# Nanobody variants against a PadR family regulator

The target is a PadR family transcriptional regulator from Bacillales, possibly a single domain of it. The binder is a 125-residue nanobody, numbered sequentially along its chain rather than by an antibody scheme. Every structure and binding effect here is computed, and none has been measured.

Target: MNSLAYAILGVVSRTPVSGYDLGKRLELLWAANLSQIYPILSKLEEKELVRYELIEQIGKPNKKKYYVTEKGTQKLRTWIQEIPAEPIIRDEFIIKFYSIWLTDSEVAIQLLNNRKKIYLKKQQHFSEEVKKMEEDPTIDPTDKTLNHFSRYLLLTRRIRIFQFELDWCDDVLRLINQHN

Starting design: QVQLQESGGGLVQPGGSLRLSCAASGLTYFINAMGWFRQAPGKEREFVAMINFLGDYTDYADSVKGRFTISRDNGKNTVYLQMDSLKPEDTAVYYCAASLRFLWRRLRESEADSWGQGTQVTVSS

The nanobody sits on a mostly helical surface. In CDR1, Tyr29, Ile31 and Asn32 hydrogen-bond to target Arg160. In CDR2, Phe53 and Leu54 cover target Gln123, Ile159, Arg160 and Gln163. CDR3 lays Phe102 and Trp104 against the helices, while its Arg101 and Arg105 form salt bridges to target Glu134, with Arg101 also reaching Asp140.

Each variant is built on the incumbent, the best design so far, and compared with it.

## CDR3 and the loops beside it

Phe30Met + Trp104Phe changes a residue that grazes target Leu153 and one that rests on target Ser127, Val130 and Lys131. The modelled interface deteriorates sharply. Met30 only brushes Arg160. Phe104 keeps the same partners and adds a backbone hydrogen bond to Glu134, but binder Arg101 loses Asp140 and binder Phe102 loses Thr156. The smaller ring may seat CDR3 differently.

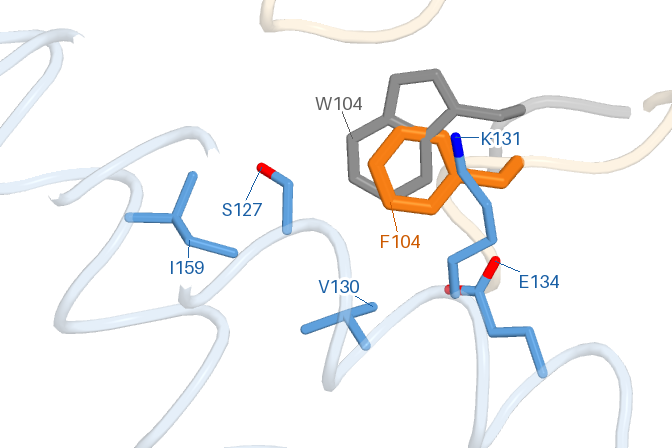
Trp104Phe beside target Ser127, Val130, Lys131 and Glu134, with the old side chain gray, the new one orange and target residues blue. Each close-up shows one of several predicted models, with close polar atoms joined by dashes; the text counts only contacts that most of the models share.

In Asn32Tyr + Phe53Tyr, the old asparagine hydrogen-bonds to target Arg160 and the old phenylalanine lies against Arg160 and Gln163. This variant ranks worse. Tyr32 contacts Thr156 and Arg160 without that bond, and binder Ile31 loses its backbone bond too. Tyr53 bonds to Arg160 but leaves Gln163. Extra bulk probably disturbs the polar contacts around the arginine.

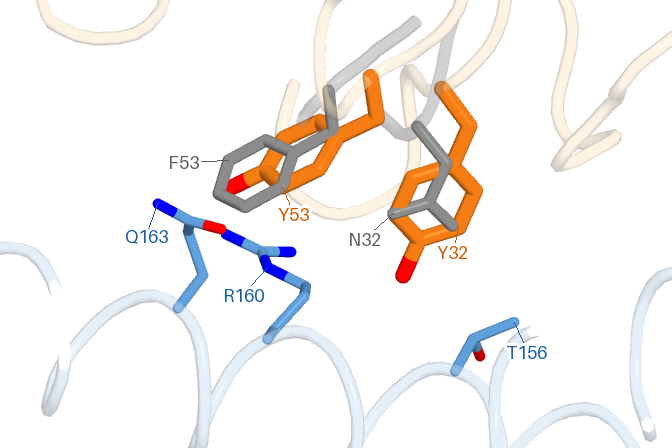
Asn32Tyr and Phe53Tyr with target Thr156, Arg160 and Gln163.

Phe102Leu + Trp104Phe alters both CDR3 rings. Phe102 covers target Thr156 and Ile159 and bonds through its backbone to Tyr152, while Trp104 covers Ser127, Val130 and Lys131. Predicted affinity decreases greatly. The pose shifts: Leu102 keeps the backbone bond but lies against Glu134, Phe104 again bonds to Glu134, and CDR2 loses contacts with Gln123 and Gln163. The larger rings may hold the nanobody's orientation.

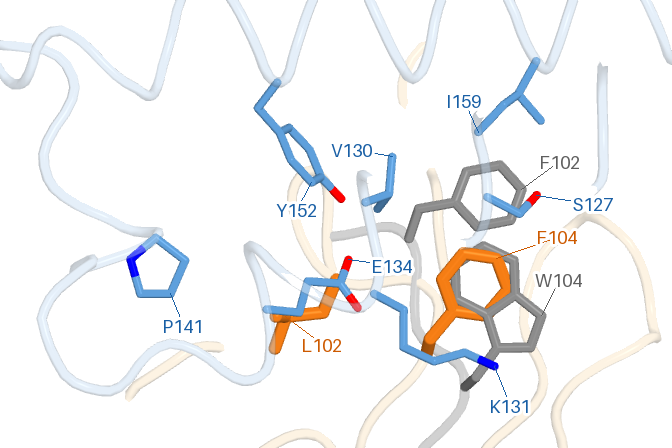
Trp104Phe and Phe102Leu among target Ser127, Val130, Lys131, Glu134, Tyr152 and Ile159.

Asn32Tyr + Leu100Trp replaces a hydrogen-bond partner of target Arg160 and a leucine touching target Thr142. The result is a much poorer predicted binder. Tyr32 meets only Thr156, and binder Ile31 again loses Arg160. Trp100 stays on Thr142, but neighboring Arg101 loses Glu134 and Pro141, suggesting that the added bulk displaces polar contacts.

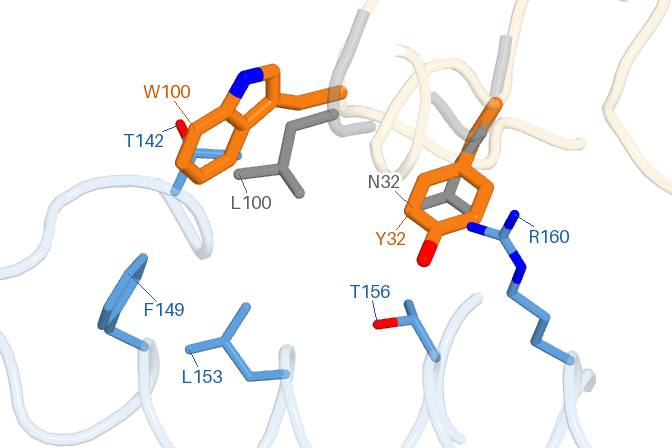
Leu100Trp and Asn32Tyr with target Thr142, Phe149, Leu153, Thr156 and Arg160.

With Leu54Phe + Arg105His, the affected contacts are packing against target Gln123, Ile159 and Gln163, and a salt bridge to Glu134. The pair is predicted to weaken binding substantially. Phe54 trades Gln163 for Ser127, His105 finds no stable partner, and binder Arg101 also loses Glu134. A shorter, mostly neutral histidine is probably a poor stand-in for arginine at this carboxylate.

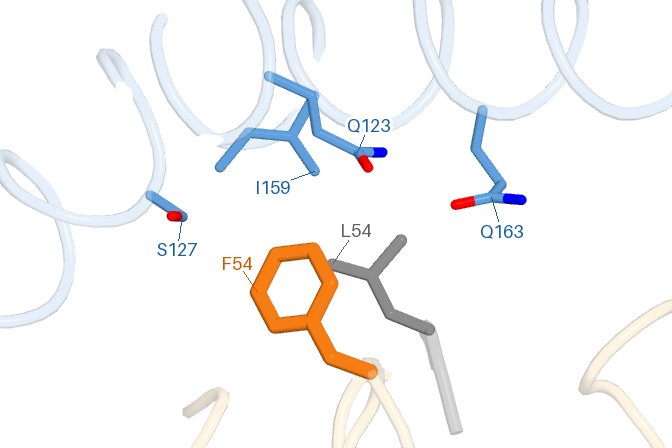
Leu54Phe with target Gln123, Ser127, Ile159 and Gln163.

## CDR1, Arg160 and the surrounding contacts

Phe30Tyr + Ile31Thr changes the ring grazing target Leu153 and a residue whose backbone bonds to Arg160. The modelled interface improves, and this variant becomes the incumbent. Tyr30 merely brushes target Lys144, as Thr31 does Arg160. Binder Tyr29, however, exchanges its backbone bond to Arg160 for hydrogen bonds to Thr156 and the Arg157 backbone. The benefit may come indirectly from how CDR1 settles, and neither change can be credited alone.

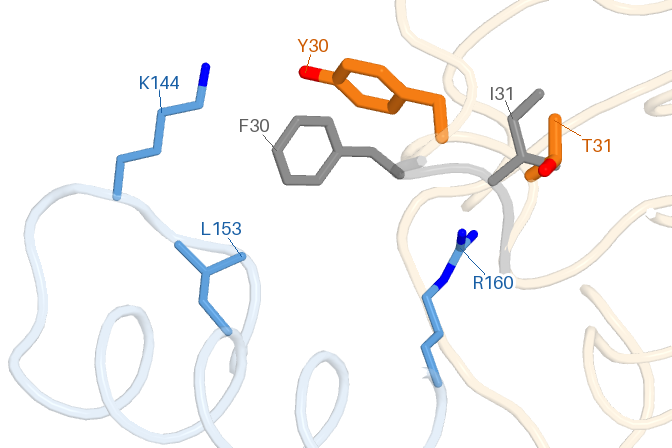
Ile31Thr and Phe30Tyr with target Lys144, Leu153 and Arg160.

Arg101Ile + Phe102Tyr involves the arginine bridging target Glu134 and Asp140 and the ring on Thr156 and Ile159. It ranks far worse. Ile101 only skims Thr142 and Tyr152, while Tyr102 keeps Ile159 and the Tyr152 backbone bond but swaps Thr156 for Val130. Losing two salt bridges is the likeliest cost.

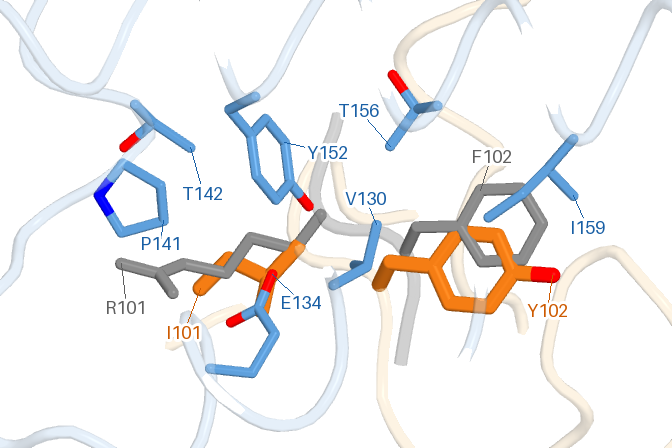
Phe102Tyr and Arg101Ile with target Glu134, Thr142, Tyr152, Thr156 and Ile159.

Before Tyr30His + Phe53Pro, the tyrosine lightly touches target Lys144 and the phenylalanine rests on Arg160. Afterwards, predicted affinity is much lower. Neither new residue holds a contact, and binder Tyr29 loses Thr156, Arg157 and Arg160. Proline removes a flat face from the arginine and may also distort CDR2.

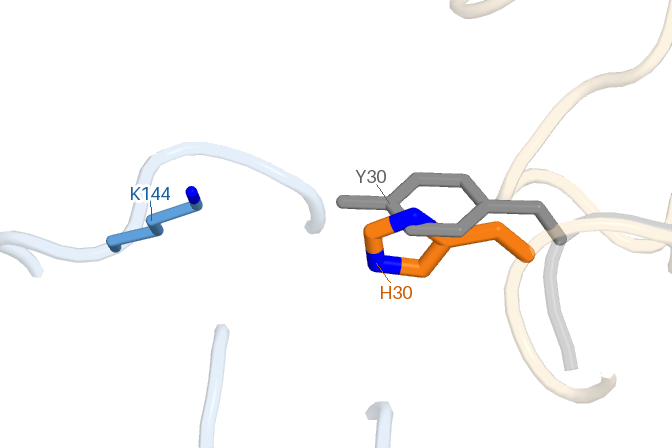
Tyr30His with target Lys144.

Tyr29Arg + Thr31Tyr replaces the tyrosine engaging target Thr156, Arg157 and Arg160, along with a threonine that skims Arg160. The variant is a poorer predicted binder. Arg29 makes only a backbone bond to Arg160, Tyr31 remains peripheral, and binder Arg101 loses Glu134. A positive side chain plausibly fits badly beside two target arginines.

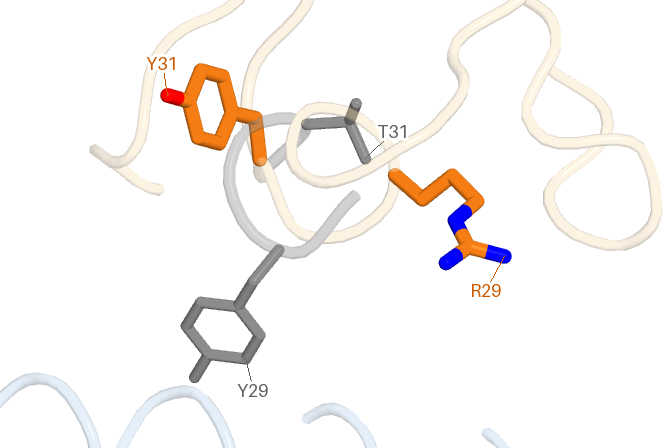
Tyr29Arg and Thr31Tyr, with the old binder laid onto the new pose and no target residue near enough to draw.

Asn32Asp + Leu103Met changes the amide bonded to target Arg160 and the leucine against Glu134. The modelled interface deteriorates severely, and no reliable pose emerges. Aspartate might seem a natural partner for arginine, but there are no trustworthy contacts to explain the result.

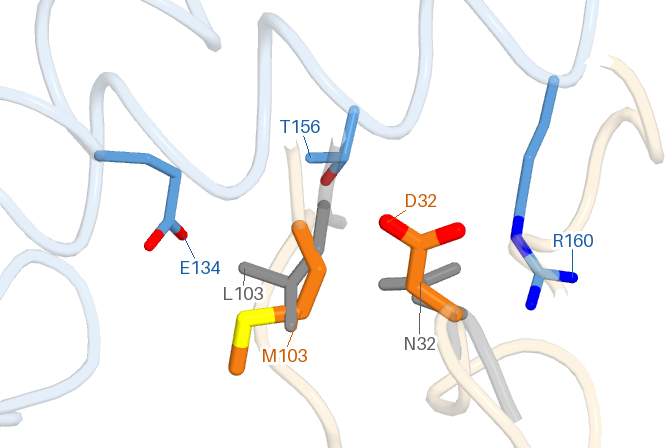
Asn32Asp and Leu103Met laid onto the earlier design's pose, with target Glu134, Thr156 and Arg160.

## CDR1 and the CDR2 patch

In Thr28Ser + Leu54Ile, the threonine starts out grazing target Arg160, and the leucine sits on Gln123, Ile159 and Gln163. The ranking is essentially unchanged, so the incumbent stays. Ser28 gains a hydrogen bond to Arg160, and Ile54 keeps all three partners. The patch appears to accept either aliphatic isomer, and an added hydrogen bond need not bring a net gain.

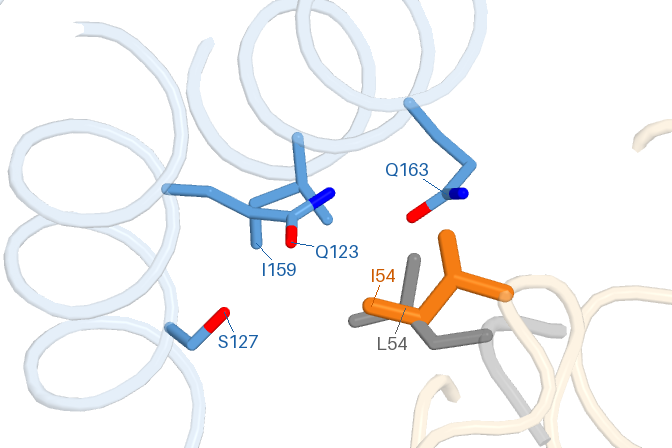
Leu54Ile with target Gln123, Ser127, Ile159 and Gln163.

Tyr29Lys + Thr31Ile replaces the ring at target Thr156, Arg157 and Arg160 and restores the original residue at position 31, where threonine skims Arg160. Binding is predicted to weaken greatly, and the model cannot place the nanobody with confidence. Since the starting design accommodates Ile31, suspicion falls on another positive charge near the target's arginines.

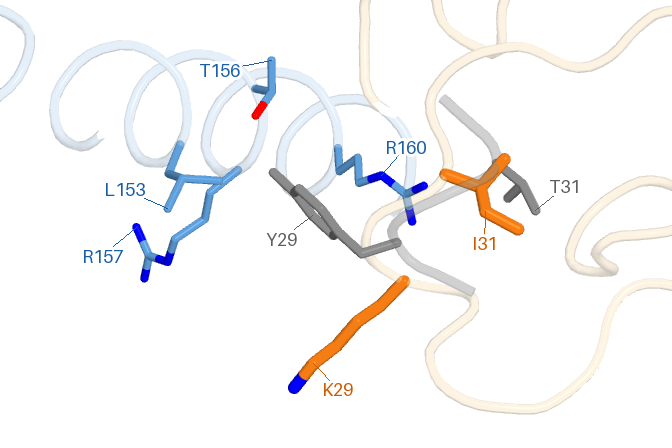
Tyr29Lys and Thr31Ile laid onto the earlier design's pose, with target Leu153, Thr156, Arg157 and Arg160.

Tyr30Ile + Leu54Ile changes the ring brushing target Lys144 and revisits the leucine on Gln123, Ile159 and Gln163. Predicted affinity increases, and both changes pass into the new incumbent. Ile30 has no persistent target contact, Ile54 keeps the same partners, and binder Tyr29 regains its backbone bond to Arg160. Leu54Ile made little difference alongside Thr28Ser, so Ile30 may help by shaping CDR1, although it is not tested alone.

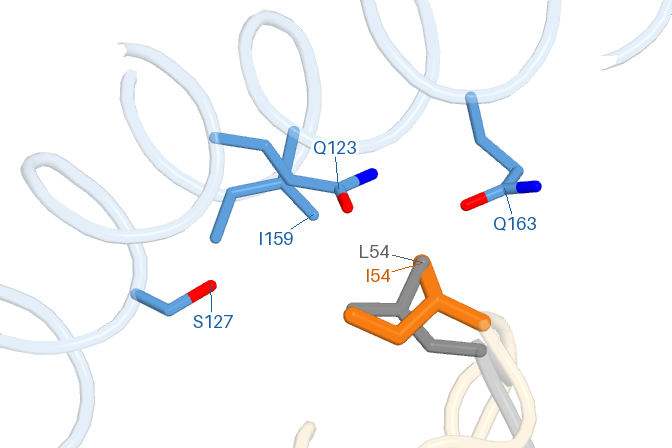
Leu54Ile beside target Gln123, Ser127, Ile159 and Gln163.

## The rings along the Thr156 to Gln163 helix

Phe53Thr + Phe102Trp shrinks the ring on target Arg160 and Gln163 and enlarges the one on Thr156 and Ile159. This combination ranks much worse. Trp102 keeps the old contacts and reaches Arg160, but Thr53 hardly meets the arginine and binder Tyr29 loses its backbone bond to it. A bigger ring elsewhere apparently cannot replace the packing of Phe53, and may itself crowd the site.

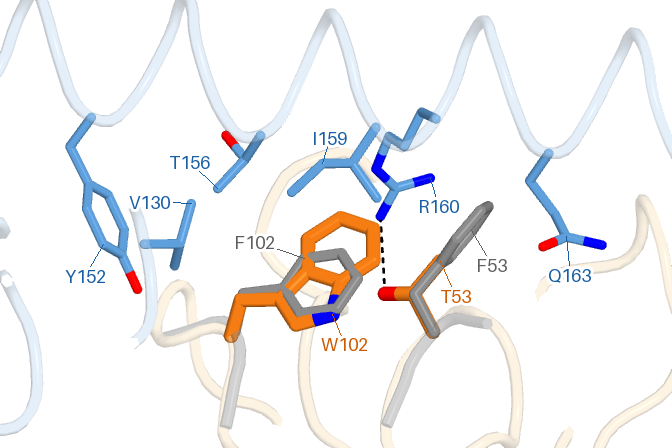
Phe102Trp and Phe53Thr with target Tyr152, Thr156, Ile159, Arg160 and Gln163.

Tyr29Ser + Leu100Ile concerns a tyrosine that now hydrogen-bonds to target Leu153, Thr156, Arg157 and Arg160, and the leucine on Thr142. Predicted affinity holds about level, and the incumbent is retained. Ser29 keeps only the backbone bond to Arg160, and Ile100 stays on Thr142. Binder Thr31 gains a backbone bond to Arg160, and Arg101 gains contact with Thr142. Either these compensate, or the tyrosine side chain matters less than its contacts suggest.

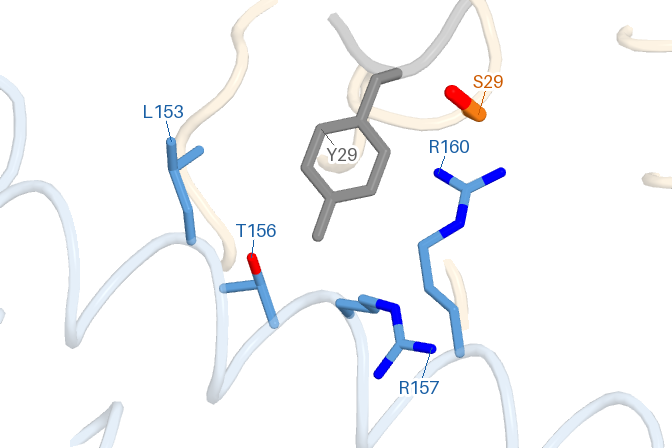
Tyr29Ser with target Leu153, Thr156, Arg157 and Arg160.

Tyr29Phe + Phe53Trp removes the hydroxyl from that same tyrosine and enlarges the ring on target Arg160 and Gln163. The outcome is a far poorer predicted binder with no dependable pose. Because position 29 can accommodate serine, excess bulk at 53 is a reasonable suspect, but contacts cannot confirm it.

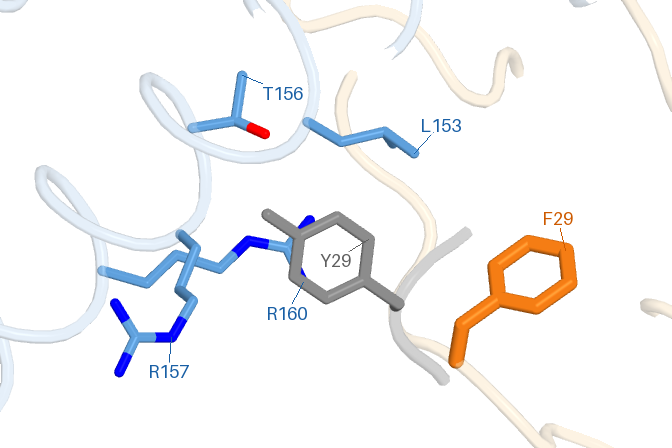
Tyr29Phe with target Leu153, Thr156, Arg157 and Arg160.

Phe53His + Phe102Lys puts polar side chains in place of the rings covering target Arg160 and Gln163, and Thr156 and Ile159. Predicted affinity decreases steeply, again without a credible pose. Both changes presumably sacrifice nonpolar packing, and lysine would bring a charge next to Ile159.

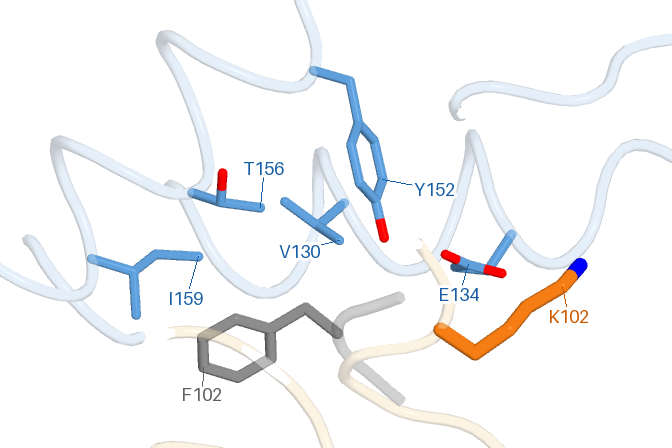
Phe102Lys laid onto the earlier design's pose, with target Val130, Glu134, Tyr152, Thr156 and Ile159.

Asn32Phe + Phe53Tyr changes the amide bonded to target Arg160 and the ring against Arg160 and Gln163. The modelled interface deteriorates markedly. Phe32 lies on Thr156 and Arg160 without the hydrogen bond, while Tyr53 keeps both partners. Binder Ile54 loses Gln163, and Arg101 and Leu103 lose Glu134. As with tyrosine, a ring at 32 seems to unsettle contacts beyond its own site.

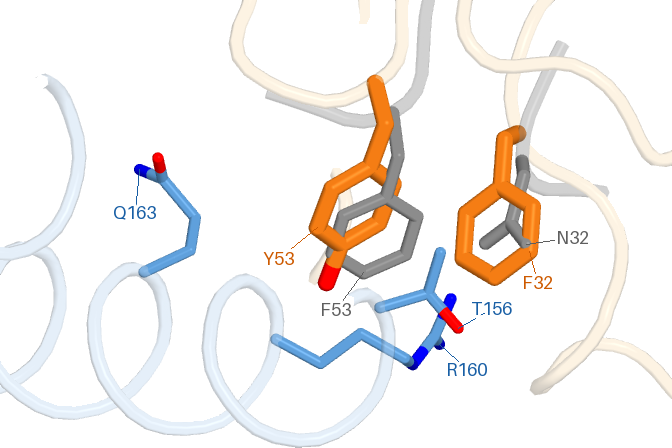
Phe53Tyr and Asn32Phe with target Thr156, Arg160 and Gln163.

## What this target wants from a binder

The best design overall carries Phe30Ile + Ile31Thr + Leu54Ile. It ranks better than the start, and its interface is modelled with confidence.

Final design: QVQLQESGGGLVQPGGSLRLSCAASGLTYITNAMGWFRQAPGKEREFVAMINFIGDYTDYADSVKGRFTISRDNGKNTVYLQMDSLKPEDTAVYYCAASLRFLWRRLRESEADSWGQGTQVTVSS

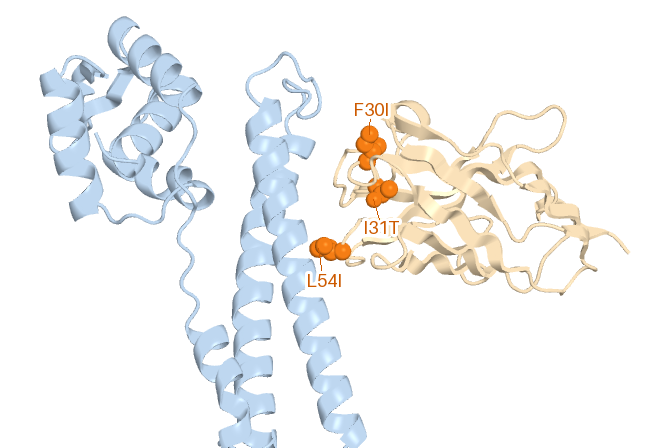
The final complex, with the target pale blue, the binder pale orange and side chains that differ from the start as orange spheres.

Changes always come in pairs here, so preferences at single positions are inferences. Around target Arg160, the predictions favor a small neutral amide at binder position 32, phenylalanine at 53 and CDR1 backbone hydrogen bonding. Tyrosine at 29 fits, and serine appears tolerable. Leucine or isoleucine suits 54, against target Ile159, and 100, against Thr142.

In CDR3, the predictions favor Phe102 on target Thr156 and Ile159, and Trp104 on Ser127, Val130 and Lys131. They also favor Arg101 and Arg105 facing the acidic patch of Glu134 and Asp140, with Leu103 alongside. Every variant seen to lose the bridge from Arg101 to Glu134 ranks worse.

The models argue against positive charge at 29, rings at 32, loss of either CDR3 arginine, and the replacements tried for the rings at 53, 102 and 104. Both predicted gains include a change at the edge of CDR1, where Ile30 and Thr31 make little or no direct contact, and leave the central side chains in place.